Q: The target is the excisionase family DNA-binding protein from Acidicapsa acidisoli.

Target sequence: MDNSPILLSIPAAAHRLSISRSRLYELLAEGGIRSVKSGRRRLVDAASLNQWAANLPQQQLKQSTASKEQPCL

Starting nanobody, numbered sequentially along its chain: QVQLVESGGGLVQAGGSLRLSCAASGFTSTDLIVHWYRQAPGKEREWVAAIDIDGGDTHYADSVKGRFTISRDNAKNTVYLQMNSLKPEDTAVYYCNVNDYKGGFLPTNYWGQGTQVTVSS

Predicted complex (target, then binder):
Amino acid sequence: MDNSPILLSIPAAAHRLSISRSRLYELLAEGGIRSVKSGRRRLVDAASLNQWAANLPQQQLKQSTASKEQPCL
Amino acid sequence: QVQLVESGGGLVQAGGSLRLSCAASGFTSTDLIVHWYRQAPGKEREWVAAIDIDGGDTHYADSVKGRFTISRDNAKNTVYLQMNSLKPEDTAVYYCNVNDYKGGFLPTNYWGQGTQVTVSS
């Protein structure tokens, strides 16, 4: 049972996944992780972050956005 | 009615500079993240940079950090990618991509047509 916040700042979300902030913005563009503005800050939906991470072994092909049509290279 | 038009591509010698523009029209929201992507022939599309329009935060891929700068001119509704110290490896079609959140959690995505950048050695 995790007592983490419901919404995470960009730096906190990146840290939680052990990825760069740049990689996090790439994931936001793909649409697999949800975010919302609160004032001037963009906050990441922690549940969507956890779900993305939990599904990572099953992700073979990204066809949900044009920006992530990736053959294996 | 949303339109994105990239421009500013061309042929340049290695070490040179170019500035790409992404002119946006038809957006009714300022809750946008604008990305630049690039794709070289036979390669996967690669994320390059992003700007979170309302907050002004910028982010870059490691391969371009220190050489490329993303910025916005609010008066012209245009996002720029200033590319300095260009290398032959930067040769690609560059695409503007807009994520329009409209205050929600999931964006609508819009893409421009692309602009060719060719860096000769």
């Amino acid at each position: 049972m995790d007592n983490s916040p419901i919404l995470l700042s960009i730096p906190a979300a990146a840290h939680r996944l052990s990825i760069s902030r740049s990689r996090l913005y790439e994931l936001l563009a793909e649409g697999g992780i949800r975010s919302v503005k609160s004032g001037r800050r963009r906050l990441v939906d922690a549940a969507s972050l956890n779900q993305w991470a939990a599904n990572l072994p099953q992700q073979q092909l990204k066809q949900s956005t044009a920006s992530k049509e990736q053959p294996c290279l | 009615q949303v339109q994105l038009v990239e421009s500013g591509g061309g042929l340049v010698q290695a070490g040179g500079s170019l500035r790409l523009s992404c002119a946006a029209s038809g957006f009714t929201s300022t809750d946008l993240i604008v990305h630049w992507y690039r794709q070289a022939p036979g390669k996967e599309r690669e994320w390059v940079a992003a700007i979170d329009i309302d907050g002004g935060d910028t982010h870059y891929a490691d391969s371009v950090k220190g050489r490329f700068t993303i910025s916005r001119d609010n008066a012209k509704n245009t996002v720029y990618l200033q590319m300095n110290s260009l290398k032959p490896e930067d040769t690609a079609v560059y695409y503007c991509n807009v994520n329009d959140y409209k205050g929600g959690f999931l964006p609508t995505n819009y893409w421009g047509q692309g602009t060719q950048v060719t860096v000769s050695s």

A: Every structure and change in binding described here is a prediction, not a measurement.

Q: Tell me plainly whether the first trial, N99Y+F105Q, helps or harms binding.

A: It harms predicted binding badly. In the parent, the best design so far, CDR3 residue F105 rests against target R34, S35, V36 and D45, with a backbone hydrogen bond to S35, while N99 grazes target L28 and A29. The variant cannot be placed reliably. Losing the phenyl ring or crowding position 99 could be responsible, but this trial cannot separate the two.

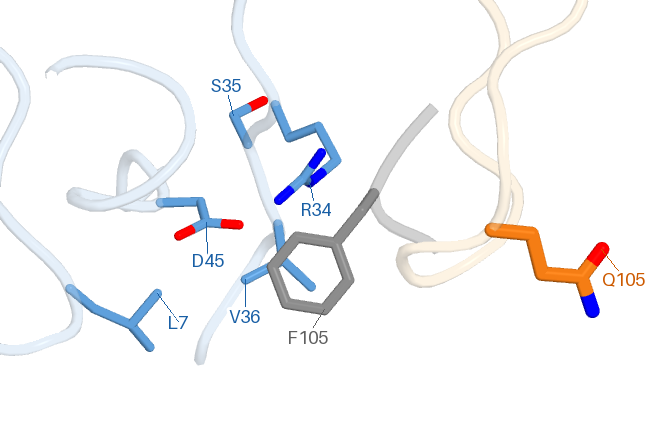
F105Q laid onto the parent's pose, with the old side chain gray, the new one orange, and target L7, R34, S35, V36 and D45 blue. Only one of the repeated predictions is pictured each time, with dashes for its possible hydrogen bonds; the text follows the consensus of the predictions, so the two can differ.

Q: Does Y101K favor binding or disfavor it?

A: The prediction strongly disfavors it. The parent's Y101, in CDR3, lies against target S35 and R42, and with lysine no dependable binding mode emerges. Replacing a flat ring with a positive charge beside an arginine plausibly costs packing and adds repulsion.

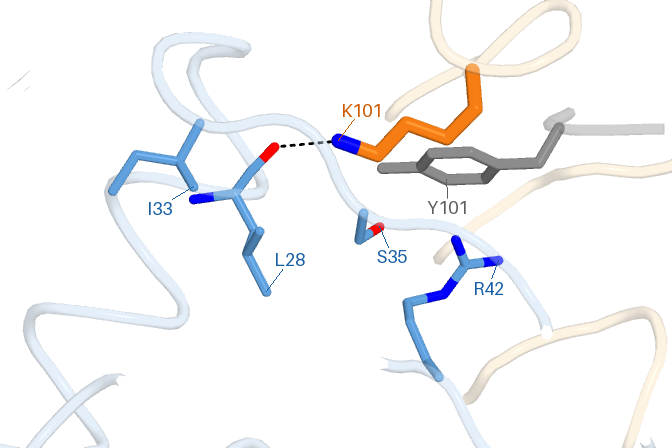
Y101K beside target L28, I33, S35 and R42.

Q: Is G55S+N99Q expected to increase affinity?

A: Yes, an increase is expected, and this becomes the parent. Position 55, in CDR2, only brushes target K37 and R40 with either residue. In CDR3, the faint contact of N99 gives way to a hydrogen bond from Q99 to the backbone of target L28. Glutamine's extra methylene may bring its amide within reach, though neither mutation is tested alone.

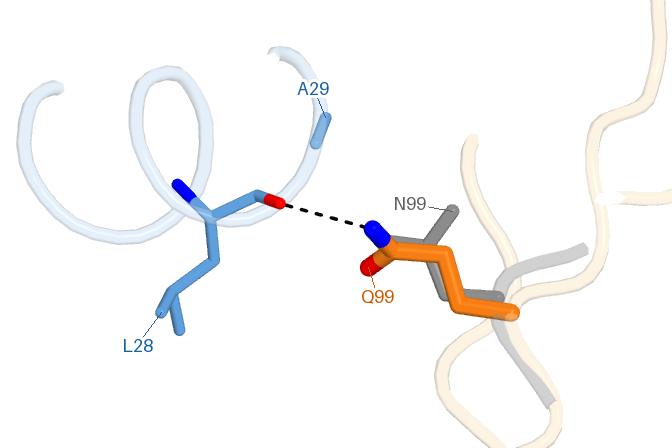
N99Q beside target L28 and A29.

Q: Would F105L be a step backward?

A: Yes, modelled binding worsens sharply. In this parent F105 touches target L7, R34, V36 and D45, whereas leucine keeps only R34 and V36. Being hydrophobic seems insufficient here, since the broad ring spans a surface that the smaller side chain cannot cover.

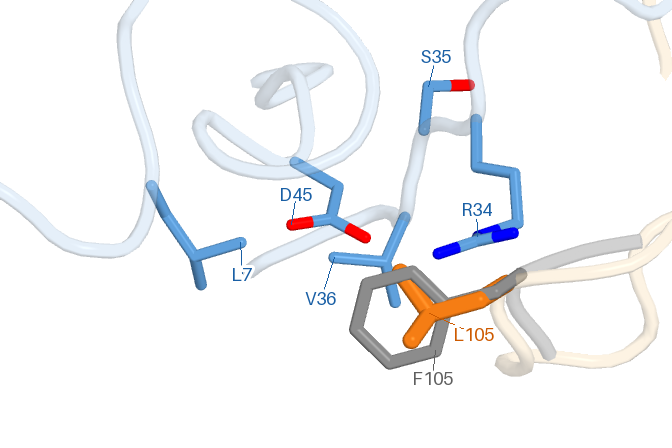
F105L among target L7, R34, S35, V36 and D45.

Q: If we introduce Y101Q, should we expect an improvement?

A: No, expect a steep decline. The parent's Y101 hydrogen-bonds to target S35 and leans on S35 and R42, while the variant has no trustworthy placement. Glutamine is neutral, so charge alone is unlikely to explain the lysine result. Both mutations remove the aromatic ring.

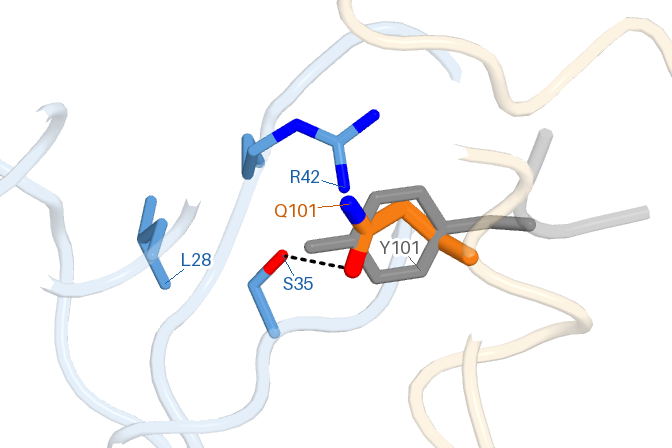
Y101Q beside target L28, S35 and R42.

Q: Classify H59L as affinity-enhancing, affinity-reducing or neutral.

A: Strongly affinity-reducing, by prediction. H59, in CDR2, sits against the target helix at R21, S22 and Y25. The leucine variant yields no reliable complex to inspect. This fairly polar patch may suit a flat, polar ring better than a branched hydrocarbon.

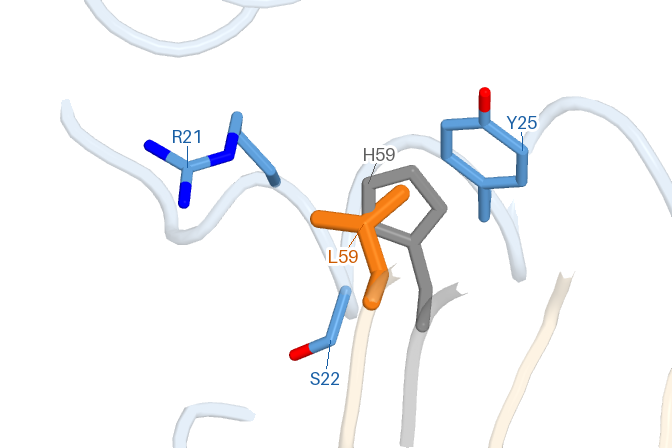
H59L facing target R21, S22 and Y25.

Q: Put plainly, does I33Y help or harm?

A: It does great harm to computed binding. The binder's I33, in CDR1, nestles against target Y25 and R42, and with tyrosine the docking becomes uncertain. The space probably fits a compact hydrophobic group but not a long phenol.

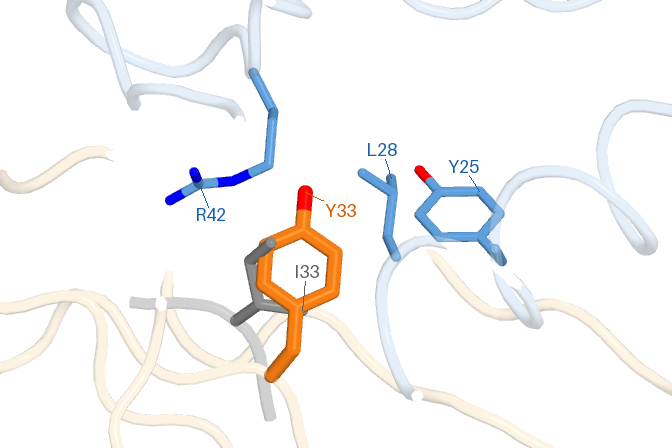
I33Y near target Y25, L28 and R42.

Q: Is binding favored or disfavored by H59K?

A: Heavily disfavored in the model. Lysine still meets target R21, S22 and Y25, just as histidine does, so the contacts do not explain the loss. Repulsion from R21 might contribute, but neutral leucine also fares poorly, which points toward histidine's shape or hydrogen bonding.

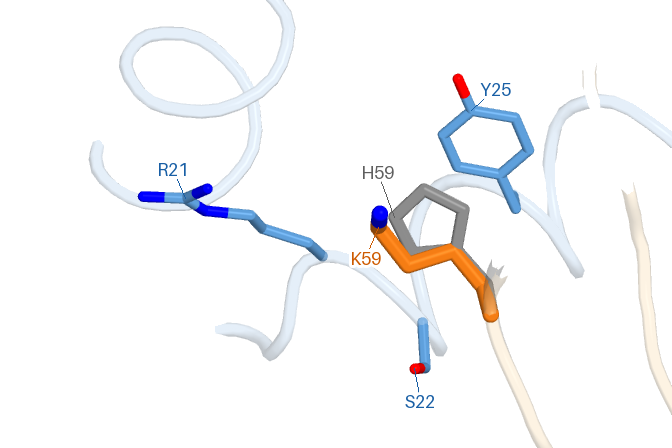
H59K with the parent laid onto the new pose, beside target R21, S22 and Y25.

Q: Is higher affinity expected from F105I?

A: No, a large decrease is expected. Like leucine, isoleucine retains target R34 and V36 but gives up phenylalanine's contacts with L7 and D45. Moving the branch point rescues nothing, which strengthens the case for the ring's size and flatness.

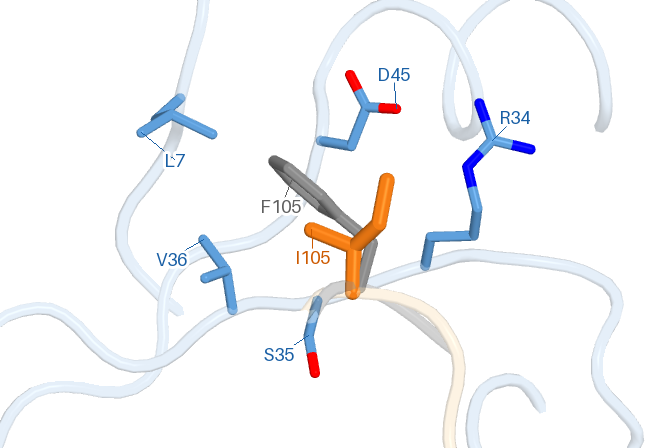
F105I among target L7, R34, S35, V36 and D45.

Q: Would D31Q set the binder back?

A: Yes, predicted binding worsens. D31, in CDR1, touches target K37 and forms a salt bridge with R42. Glutamine keeps the K37 contact but has no charge to pair with the arginine. A new backbone hydrogen bond between binder D54 and target R40 apparently does not compensate.

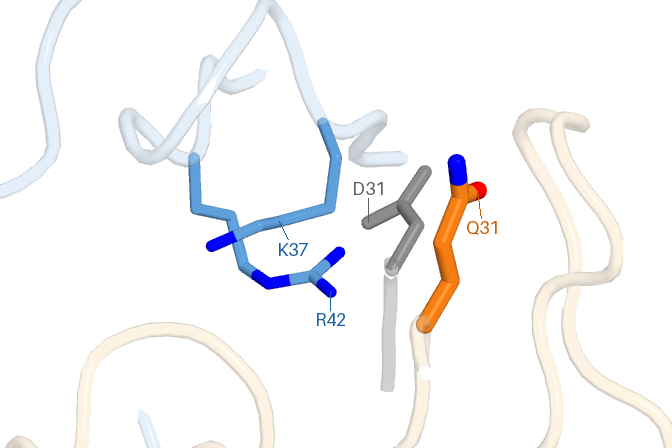
D31Q beside target K37 and R42.

Q: Should we expect the binder to improve with D54G?

A: Yes, improvement is expected, and D54G joins G55S+N99Q in the parent. D54, in CDR2, contacts target K37 and forms a salt bridge with it, whereas glycine merely skims K37 and R40. Binder D52 also loses its bridge to K37. These losses do not account for a gain; perhaps glycine lets the loop turn with less strain.

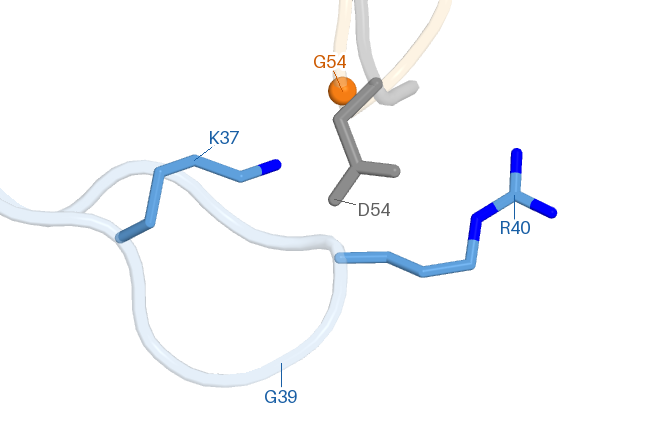
D54G near target K37, G39 and R40.

Q: Is D52Q affinity-enhancing, affinity-reducing or neutral?

A: It is computed to be severely affinity-reducing. D52, in CDR2, rests on target Y25, hydrogen-bonds to it and forms a salt bridge with R42. Glutamine instead touches R42 and bonds to its backbone, while binder L106 loses contact with target R34. The short, charged aspartate seems better able to engage the tyrosine and arginine together.

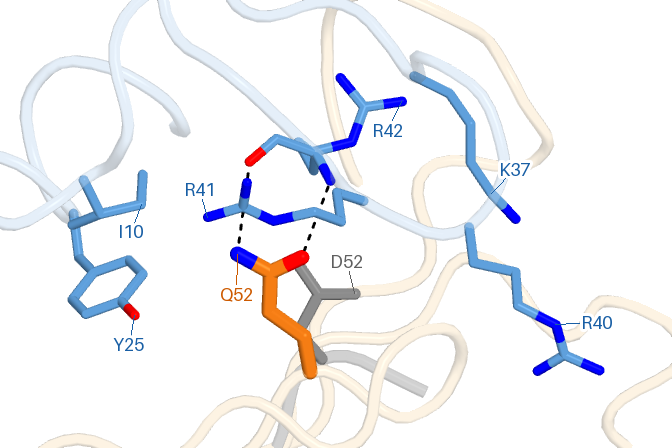
D52Q among target I10, Y25, K37, R40, R41 and R42.

Q: On the present parent, does I33Y help or harm?

A: It again harms predicted binding greatly. Isoleucine still lies against target Y25 and R42, and tyrosine again leaves no credible pose. If crowding is the cause, glycine at binder position 54 does not relieve it.

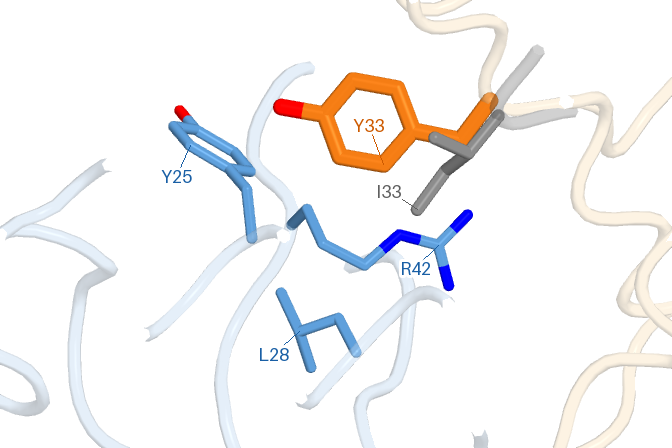
I33Y in the parent carrying G54, near target Y25, L28 and R42.

Q: Does A50L+H59I favor binding or disfavor it?

A: The model disfavors it by a wide margin. These CDR2 positions keep their target partners, Y25 for position 50 and R21, S22 and Y25 for position 59, but the binder shifts. Its T30 gains hydrogen bonds to target K37, and its S55 a backbone bond to target R40. Meanwhile binder H35 leaves target A29, framework W47 leaves target E26, and Q99 loses its bond to target L28. Leucine's bulk might force the shift, though replacing H59 is costly even without it in earlier trials.

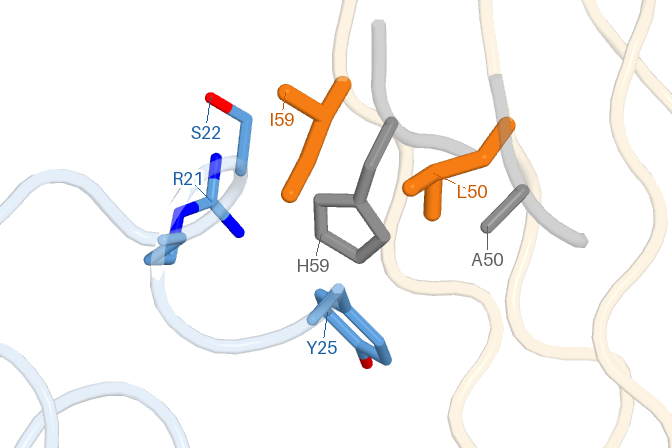
A50L+H59I facing target R21, S22 and Y25.

Q: Is G54A+D57V expected to raise affinity?

A: No, a decrease is expected. Alanine makes fuller contact with target K37 than glycine does, and position 57, also in CDR2, has no consistent target contact before or after. The contacts offer no clear explanation. Either mutation could alter the loop's preferred shape.

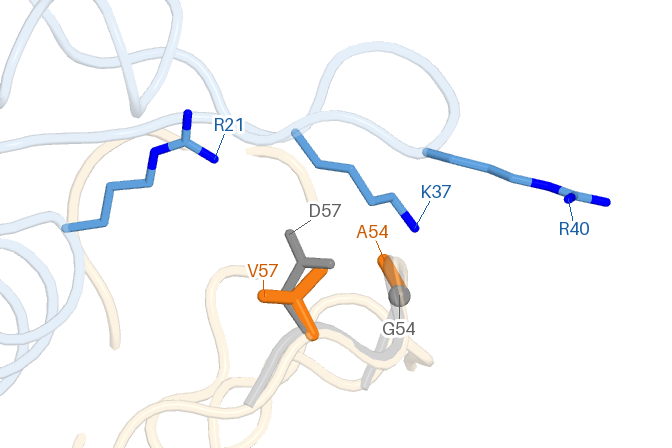
G54A+D57V near target R21, K37 and R40.

Q: Would S55V be a step backward?

A: No, it is a predicted step forward, and the parent takes it on. Serine only grazes target R40, while valine settles against R41 and R42, and binder D52 adds packing against R42. Arginine has a hydrocarbon stem beneath its charged tip, which may give a small hydrophobic side chain a useful surface.

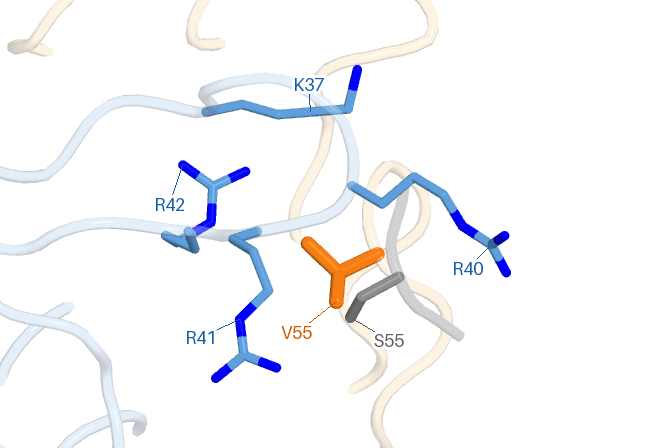
S55V beside target K37, R40, R41 and R42.

Q: If we introduce Y101L, should the binder improve?

A: No, expect a decline. Leucine loses tyrosine's hydrogen bond to target S35 and scarcely reaches S35 or R42. Binder D31 also loses contact with target K37, and binder F105 with target L7 and R34. Tyrosine may therefore help position other interface residues as well as supplying its own contacts.

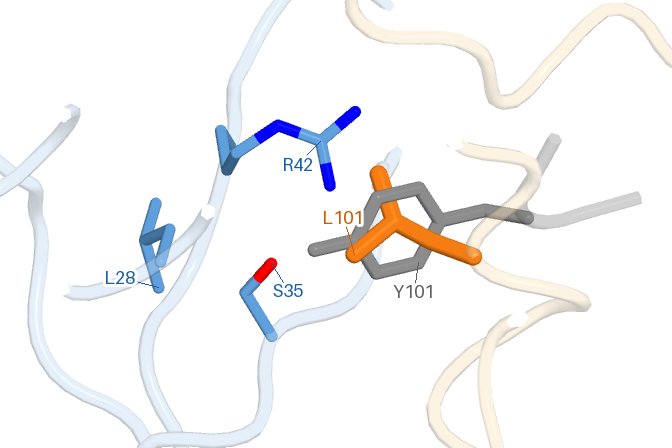
Y101L beside target L28, S35 and R42.

Q: Which design comes out best overall?

A: The one carrying D54G+G55V+N99Q, with position 55 reached by way of serine. Its predicted binding is far better than that of the starting design, and its interface is modelled with confidence.

Final sequence: QVQLVESGGGLVQAGGSLRLSCAASGFTSTDLIVHWYRQAPGKEREWVAAIDIGVGDTHYADSVKGRFTISRDNAKNTVYLQMNSLKPEDTAVYYCNVQDYKGGFLPTNYWGQGTQVTVSS

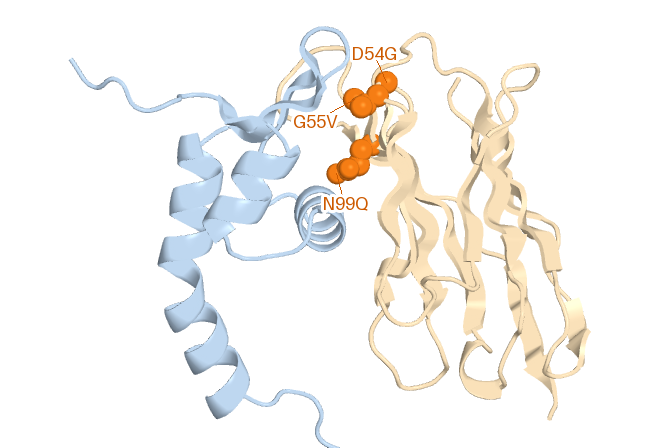
The whole final complex, with the target pale blue, the binder pale orange and the side chains changed by D54G+G55V+N99Q as orange spheres.

Q: What does this target want from a binder?

A: The predictions favor surrounding target R42 with both charge and packing: aspartates at binder positions 31 and 52 for salt bridges, compact hydrophobic residues at 33 and 55, and tyrosine at 101, which also hydrogen-bonds to target S35. They favor phenylalanine at 105, spanning target L7, R34, V36 and D45 while its backbone pairs with S35.

Along the target helix, they favor histidine at binder position 59, against target R21, S22 and Y25. Binder H35, Y37 and W47 also meet that helix but are never varied. Glutamine at 99 reaches the backbone of target L28, although its benefit is not isolated. At binder position 54, glycine is preferred to aspartate, so not every salt bridge is worth keeping.

The changes to avoid, on these predictions, are swapping the rings at 59, 101 or 105 for aliphatic or flexible polar side chains, putting a bulky tyrosine at 33, and trading the charge at 31 or 52 for a neutral amide.